# Designing a minibinder against a Bacteroidota phasin

The target is a phasin family protein from Bacteroidota, or possibly one domain of it: MSFNIDAVVSDMASAIKDVTGSHWNKVKGTADQFLQNRKESLALIAELRITGELSEEKFKSRLQDEKLIAEAQLNALAVISKAIAQKAANAAIEVLEKAAKTALGSIL

The starting design is a 72-residue minibinder: QMSEEEIKKEIRQAIRNMAERVLKLASSGVSSSKVRRLVRIVLRLFRRFRREMGEDDEEDRQLWLLLVRYIQ

A model of the two together, with the target as the first chain:
């Protein structure tokens, strides 16, 4: 079992799409830019969790940082409510969190 | 609350910790596909870190050079 950041990022985009619904066409550009700009940082955080080098507590702290970035960028569009921006950011980061937890320990 | 510099330092240390453990395994004379896979993972982590969060660092470069010889 290997961790594939490209597949995870695609699933993260789908999660944002599902939450934003009819507004997706207006937020897609910002969502894609967030994912492209943060892809390598997200991969670092996830892989260090998978290897056990980051504790669950530190992993969740780093994911919270990424949630706040995503939420702020989505909210700044003023196309969706702050609540929907937060829900979308949470849903996207939960995809990454689940993928890392599924892969946890597989490298050893 | 952690600054960007504190986060960078934490991640760099995590990568170095893994690199040192993998080096110990590789240098112990145990040659296996698992050890080579672990080396490739550490080299990828250093590459991602350098690209996203950091400049070249002498200690990181030394660990990189030591590890790279195990995947040739």
């Amino acid at each position: 079992m290997s961790f594939n950041i490209d597949a995870v990022v695609s699933d993260m985009a789908s999660a944002i799409k599902d939450v934003t619904g009819s507004h997706w066409n207006k937020v897609k550009g910002t969502a894609d830019q967030f994912l492209q700009n943060r892809k390598e940082s997200l991969a670092l955080i996830a892989e260090l969790r998978i290897t056990g080098e980051l504790s669950e507590e530190k992993f969740k702290s780093r994911l919270q940082d990424e949630k706040l970035i995503a939420e702020a960028q989505l909210n700044a569009l003023a196309v969706i409510s702050k609540a929907i921006a937060q829900k979308a950011a949470n849903a996207a980061i939960e995809v990454l969190e689940k993928a890392a937890k599924t892969a946890l320990g597989s490298i050893l | 609350q952690m600054s960007e510099e504190e986060i960078k330092k934490e991640i760099r240390q995590a990568i170095r910790n893994m690199a040192e453990r993998v080096l110990k395994l590789a240098s112990s004379g145990v040659s296996s596909s698992k050890v080579r896979r672990l080396v490739r993972i550490v080299l990828r982590l250093f590459r991602r870190f350098r690209r996203e969060m950091g400049e070249d660092d002498e200690e990181d470069r030394q660990l990189w050079l030591l590890l790279v010889r195990y995947i040739q």

The site centers on a helical stretch of the target, where nonpolar L44 and L48 lie among E40, S41, E47 and T51. It continues through loop residues E53 and L54 to the positively charged K58 and R62, and also takes in I107 and L108 at the end of the chain. The binder faces it with helices 1 and 2.

All structures here are computed, and every outcome comes from comparing modelled interfaces, with nothing measured. Each variant is made from the running best and judged against it.

## The middle of helix 1

What does M18Q do in the binder's first helix? The variant is predicted to bind more weakly than the starting design. M18 rests against the target's T51 and E53, whereas with glutamine the binder cannot be placed with confidence. Glutamine has a similar length but ends in a polar amide, which suggests that methionine's nonpolar character matters here.

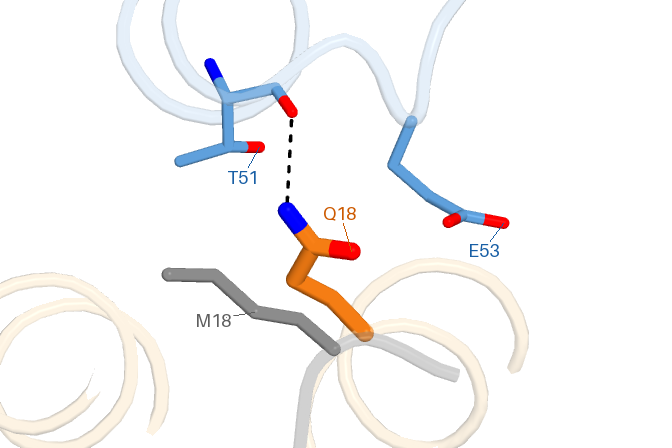
M18Q beside the target's T51 and E53, with the old side chain in gray, the new one in orange and target residues in blue. Only one of the repeated predictions is pictured each time, with dashes for its possible hydrogen bonds; the text follows the consensus of the predictions, so the two can differ.

How does the neighboring mutation N17D fare? It gives a poorer predicted binder. The binder's N17 only grazes the target's E53, and the variant has no reliable pose. A negative charge next to that glutamate may be repelled, so even a marginal position could be sensitive to charge.

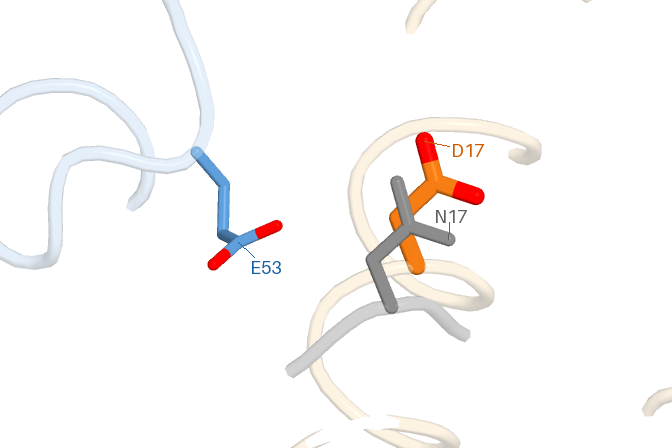
N17D shown with the target's E53.

What happens with I15V? This mutation is predicted to impair binding. The binder's I15 lies against the target's L48, and with valine the modelled arrangement becomes uncertain. Valine is one carbon smaller and may fall short of the leucine.

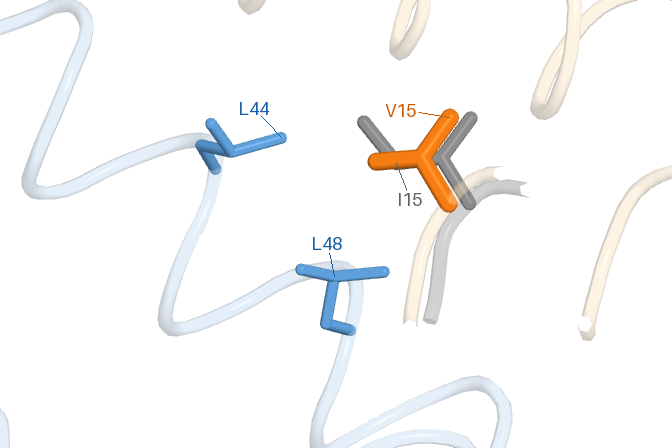
I15V shown with the target's L44 and L48.

And what of M18T? Binding is predicted to be weaker. No dependable pose emerges to show what replaces methionine's contacts with the target's T51 and E53. Threonine is short, polar and less suited to a helix, so like glutamine it probably cannot supply the same nonpolar surface. The starting design remains the running best.

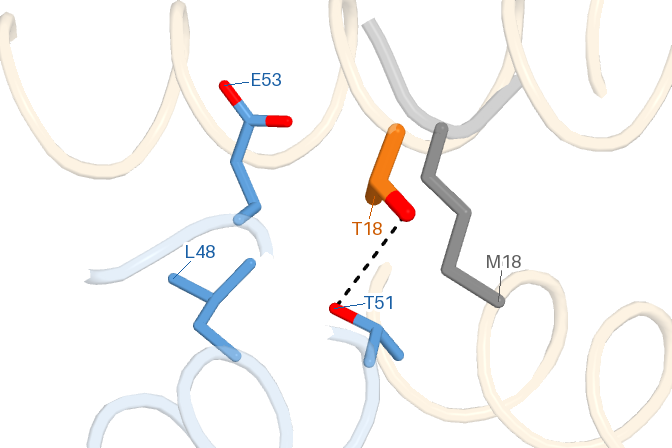
M18T shown with the target's L48, T51 and E53.

## Helix 2 and the neighboring face of helix 1

What is the effect of E52V in helix 2? The variant is a far better predicted binder and becomes the running best. The binder's E52 sits against the target's E40, bringing like charges together. Valine keeps that contact and also meets S41. Relief of charge repulsion is a likely reason for the gain, perhaps helped by a closer fit to the target helix.

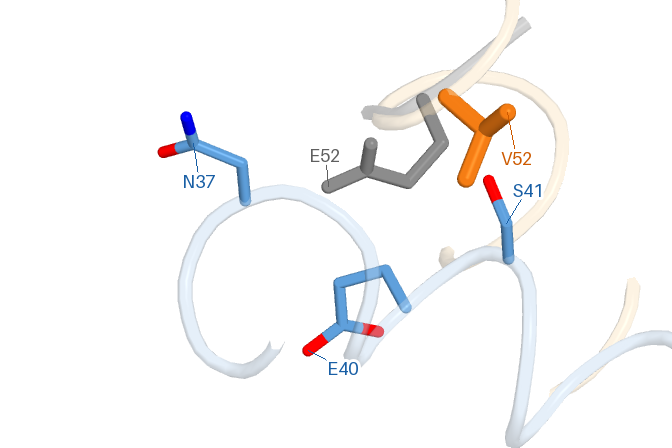
E52V shown with the target's N37, E40 and S41.

With V52 in place, what does L45G do? It is predicted to impair binding severely. The binder's L45 nestles against the target's E47 and L48, while the glycine variant finds no trustworthy placement. Removing the side chain probably leaves a hole in the middle of the interface, and glycine may also loosen the helix.

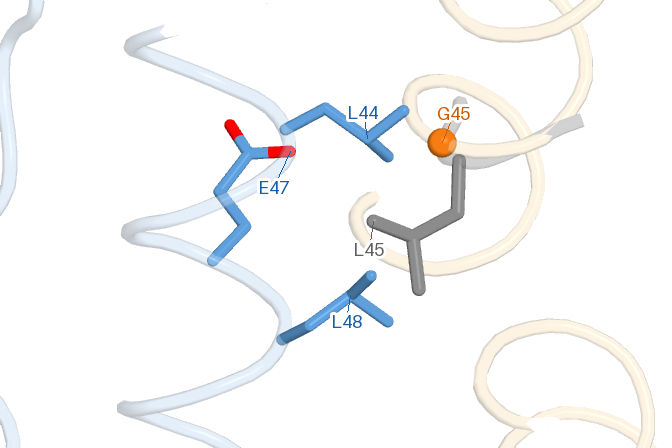
L45G shown with the target's L44, E47 and L48.

How does M18R perform on this background? It is predicted to bind much more weakly. The binder's M18 still touches the target's T51 and E53, but with arginine the pose is too uncertain to interpret. Although a positive charge could in principle pair with E53, the result again suggests a preference for methionine's uncharged, nonpolar side chain.

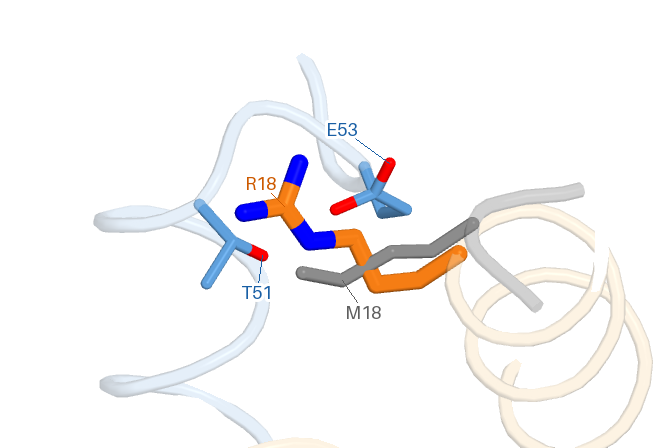
M18R shown with the target's T51 and E53.

What comes of F49T? The result is a much poorer predicted binder. The ring of the binder's F49 covers the target's L44, which threonine scarcely reaches. A small polar residue probably leaves this hydrophobic surface exposed.

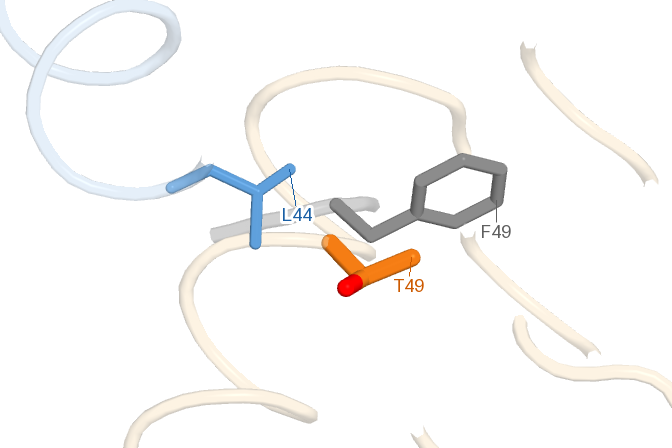
F49T shown with the target's L44.

What about F49Y, which adds a hydroxyl to the ring? Predicted binding weakens, though by less than with threonine. Tyrosine only brushes the target's L44, and the binder's I41 loses its contact with the target's I107. The hydroxyl may be hard to accommodate and shift the ring away. Both variants point to a need for a large, wholly nonpolar side chain, and the running best still carries E52V alone.

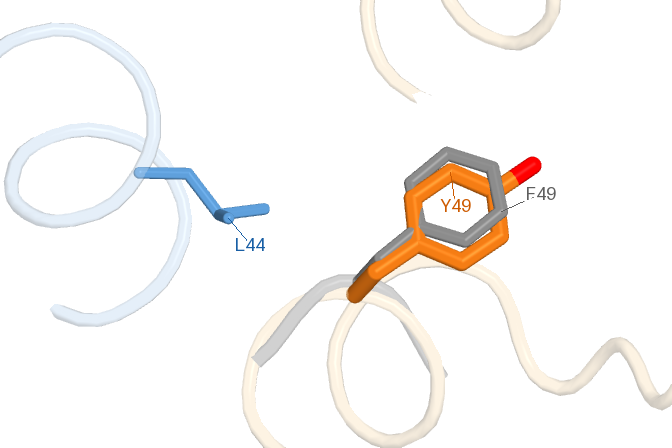
F49Y shown with the target's L44.

## Around the target's central helix and loop

How does A14L in helix 1 turn out? It is predicted to improve binding and joins E52V in the running best. The binder's A14 sits against the target's L48, while leucine makes only glancing contact with L48, E53 and L54. The binder's I15 also loses its contact with L48. Extra nonpolar surface near the target's leucines may help, but these contacts do not clearly explain the gain.

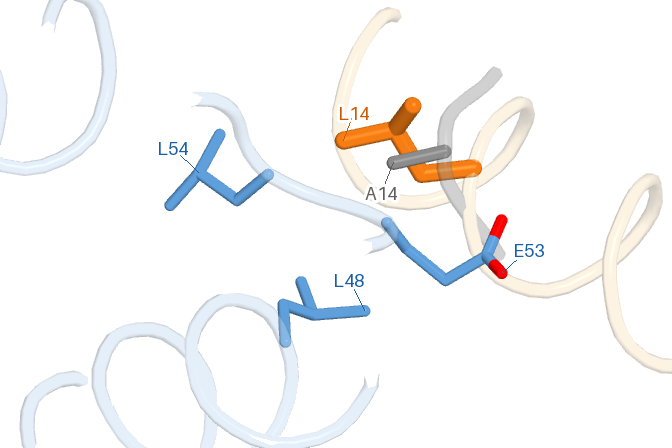
A14L shown with the target's L48, E53 and L54.

What does L45W bring to helix 2? This variant is predicted to bind more tightly, so W45 is carried forward too. Where leucine meets the target's E47 and L48, tryptophan spreads across L44, E47, L48, T51 and E53, and forms a hydrogen bond to E47.

Some neighboring contacts disappear: the binder's M18 leaves the target's T51, R44 no longer lies snugly against E47, and V52 parts from L44. The broad ring and its hydrogen bond seem to outweigh these losses. Together with the glycine result, this suggests that the position rewards filling the available space.

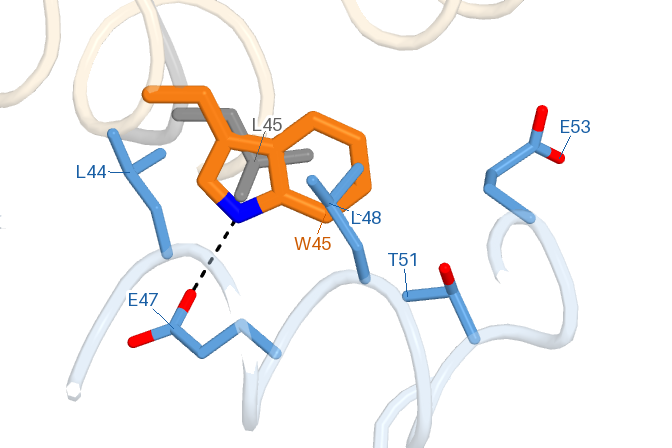
L45W shown with the target's L44, E47, L48, T51 and E53.

What follows from R51Y? It makes a poorer predicted binder. The binder's R51 both leans on the target's E40 and forms a salt bridge with it, whereas tyrosine keeps only the contact. The binder's L14 settles against the target's E53, but this apparently does not make up for the lost charge pair.

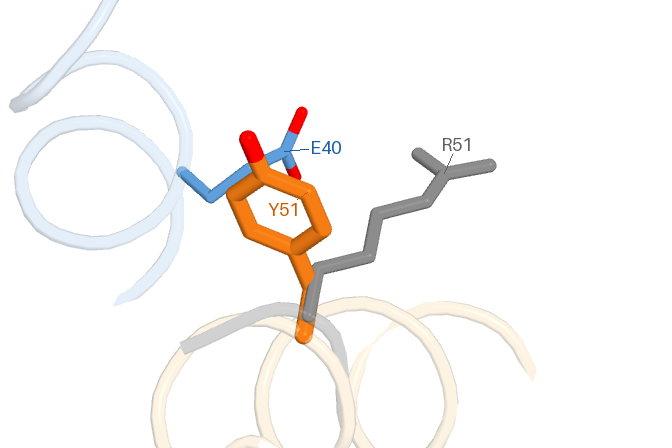
R51Y shown with the target's E40.

How does M18R behave now that L14 and W45 are present? The mutation is predicted to impair binding. Methionine here touches only the target's E53, and arginine keeps that contact and adds a salt bridge. Elsewhere, however, the binder's I11 loses the target's L48, and its I41 loses I107. The charged side chain may shift the binder enough to cost it these hydrophobic contacts, so a new salt bridge is no guarantee of a better design.

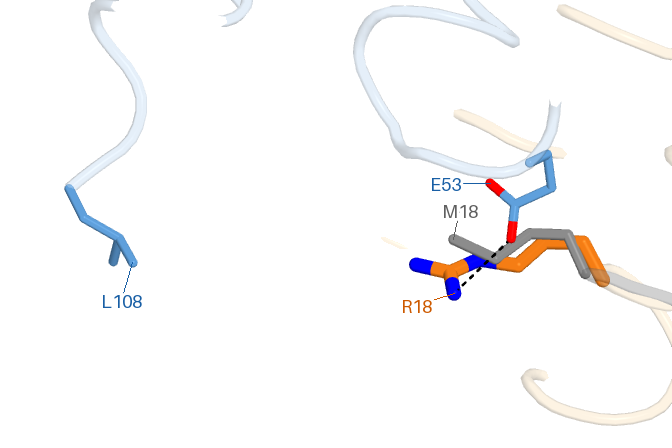
M18R shown with the target's E53 and L108.

## The start of helix 1 and the end of helix 2

What does I7K do near the binder's N-terminus? Predicted binding is essentially unchanged, and the running best keeps I7. Isoleucine lies along the target's R62, and lysine does the same while adding a salt bridge to D65. That bridge may be worth little at the exposed rim, or it may be offset by the nearby positive charge of R62.

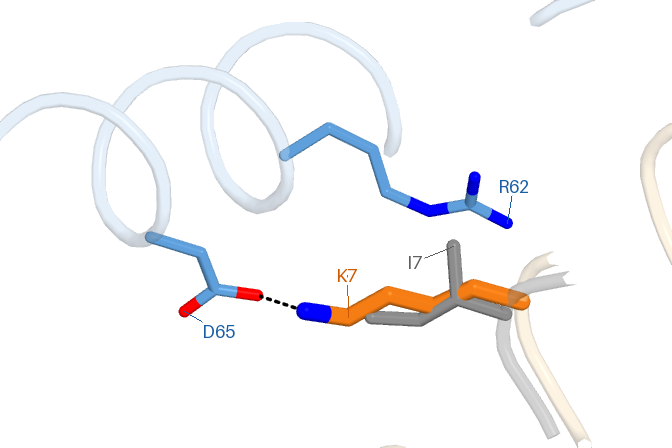
I7K shown with the target's R62 and D65.

What happens one turn along, with I11D? The variant is predicted to bind far more weakly. The binder's I11 presses against the target's L48, and with aspartate no convincing pose is found. Burying a charge against leucine is costly, and this probably disrupts the hydrophobic center of the interface.

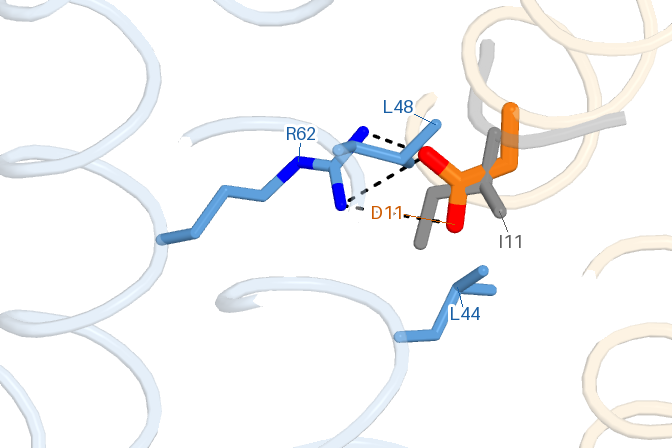
I11D shown with the target's L44, L48 and R62.

How does the charge reversal E10R fare? It yields a far poorer predicted binder. The binder's E10 rests on the target's K58 and forms salt bridges with K58 and R62. The arginine variant cannot be positioned reliably, most likely because attraction to this positive patch turns into repulsion.

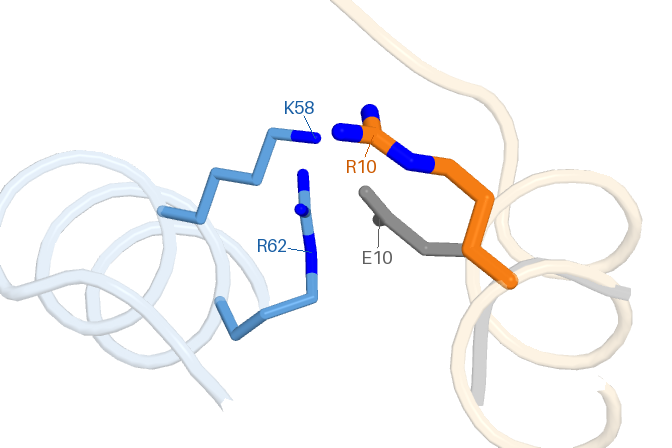
E10R laid onto the earlier design's pose, with the target's K58 and R62.

What is the effect of M53S in helix 2? It is about as good a predicted binder as the running best, and is not carried forward. Neither methionine nor serine at this binder position keeps steady contact with the target, which may explain the indifference. The binder's I11 does lose its contact with the target's L48, with no evident effect on the outcome.

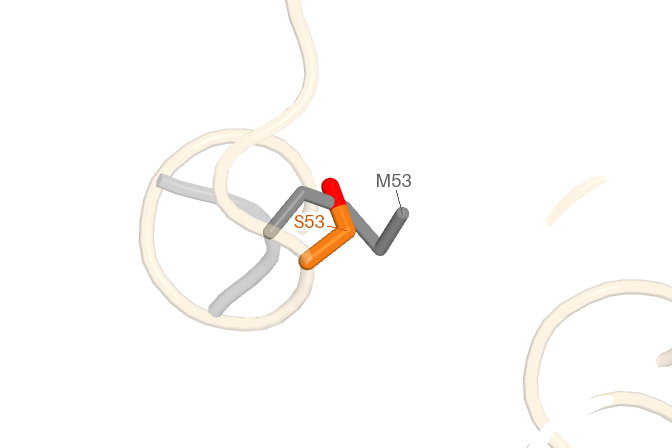
M53S, with no target residue close enough to be drawn.

## What the target wants from a binder

The best design overall combines A14L, L45W and E52V: QMSEEEIKKEIRQLIRNMAERVLKLASSGVSSSKVRRLVRIVLRWFRRFRRVMGEDDEEDRQLWLLLVRYIQ

It is a far better predicted binder than the starting design, and its interface is modelled with confidence.

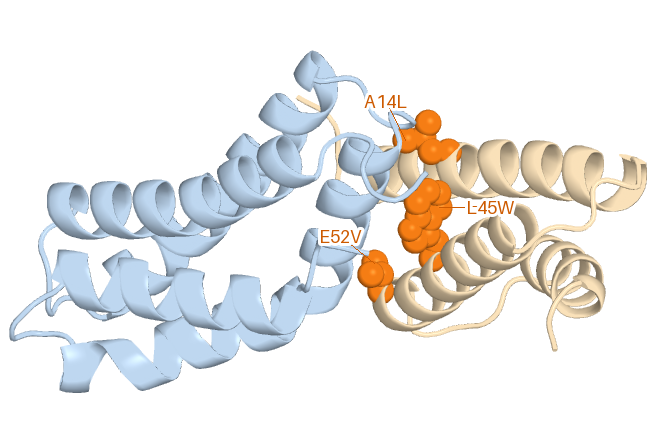
The whole final complex, with the target in pale blue, the binder in pale orange and the side chains that differ from the start as orange spheres.

The predictions favor a hydrophobic center over the target's L44 and L48. On the binder, W45 spans this patch and hydrogen bonds to the target's E47, F49 covers L44, and I11 meets L48. L14 lies against L48 and L54 in the final model. Methionine is preferred to every replacement tried at binder position 18, and isoleucine to valine at position 15, the latter tested only on the starting design.

Around that center, the predictions favor matched charges. The binder's E10 pairs with the target's K58 and R62, and its R51 pairs with E40, beside an uncharged V52. The binder's R21, R44 and R48 also form salt bridges, with the target's E53, E47 and E40 respectively, though none is tested by mutation. Binder positions 7 and 53 tolerate the substitutions tried.

The modelled results argue against small or polar side chains in the center, even an added hydroxyl on F49. They also disfavor like charges facing each other, such as an acid at binder position 17 or 52 or an arginine at position 10, and salt bridges gained at the expense of hydrophobic contacts.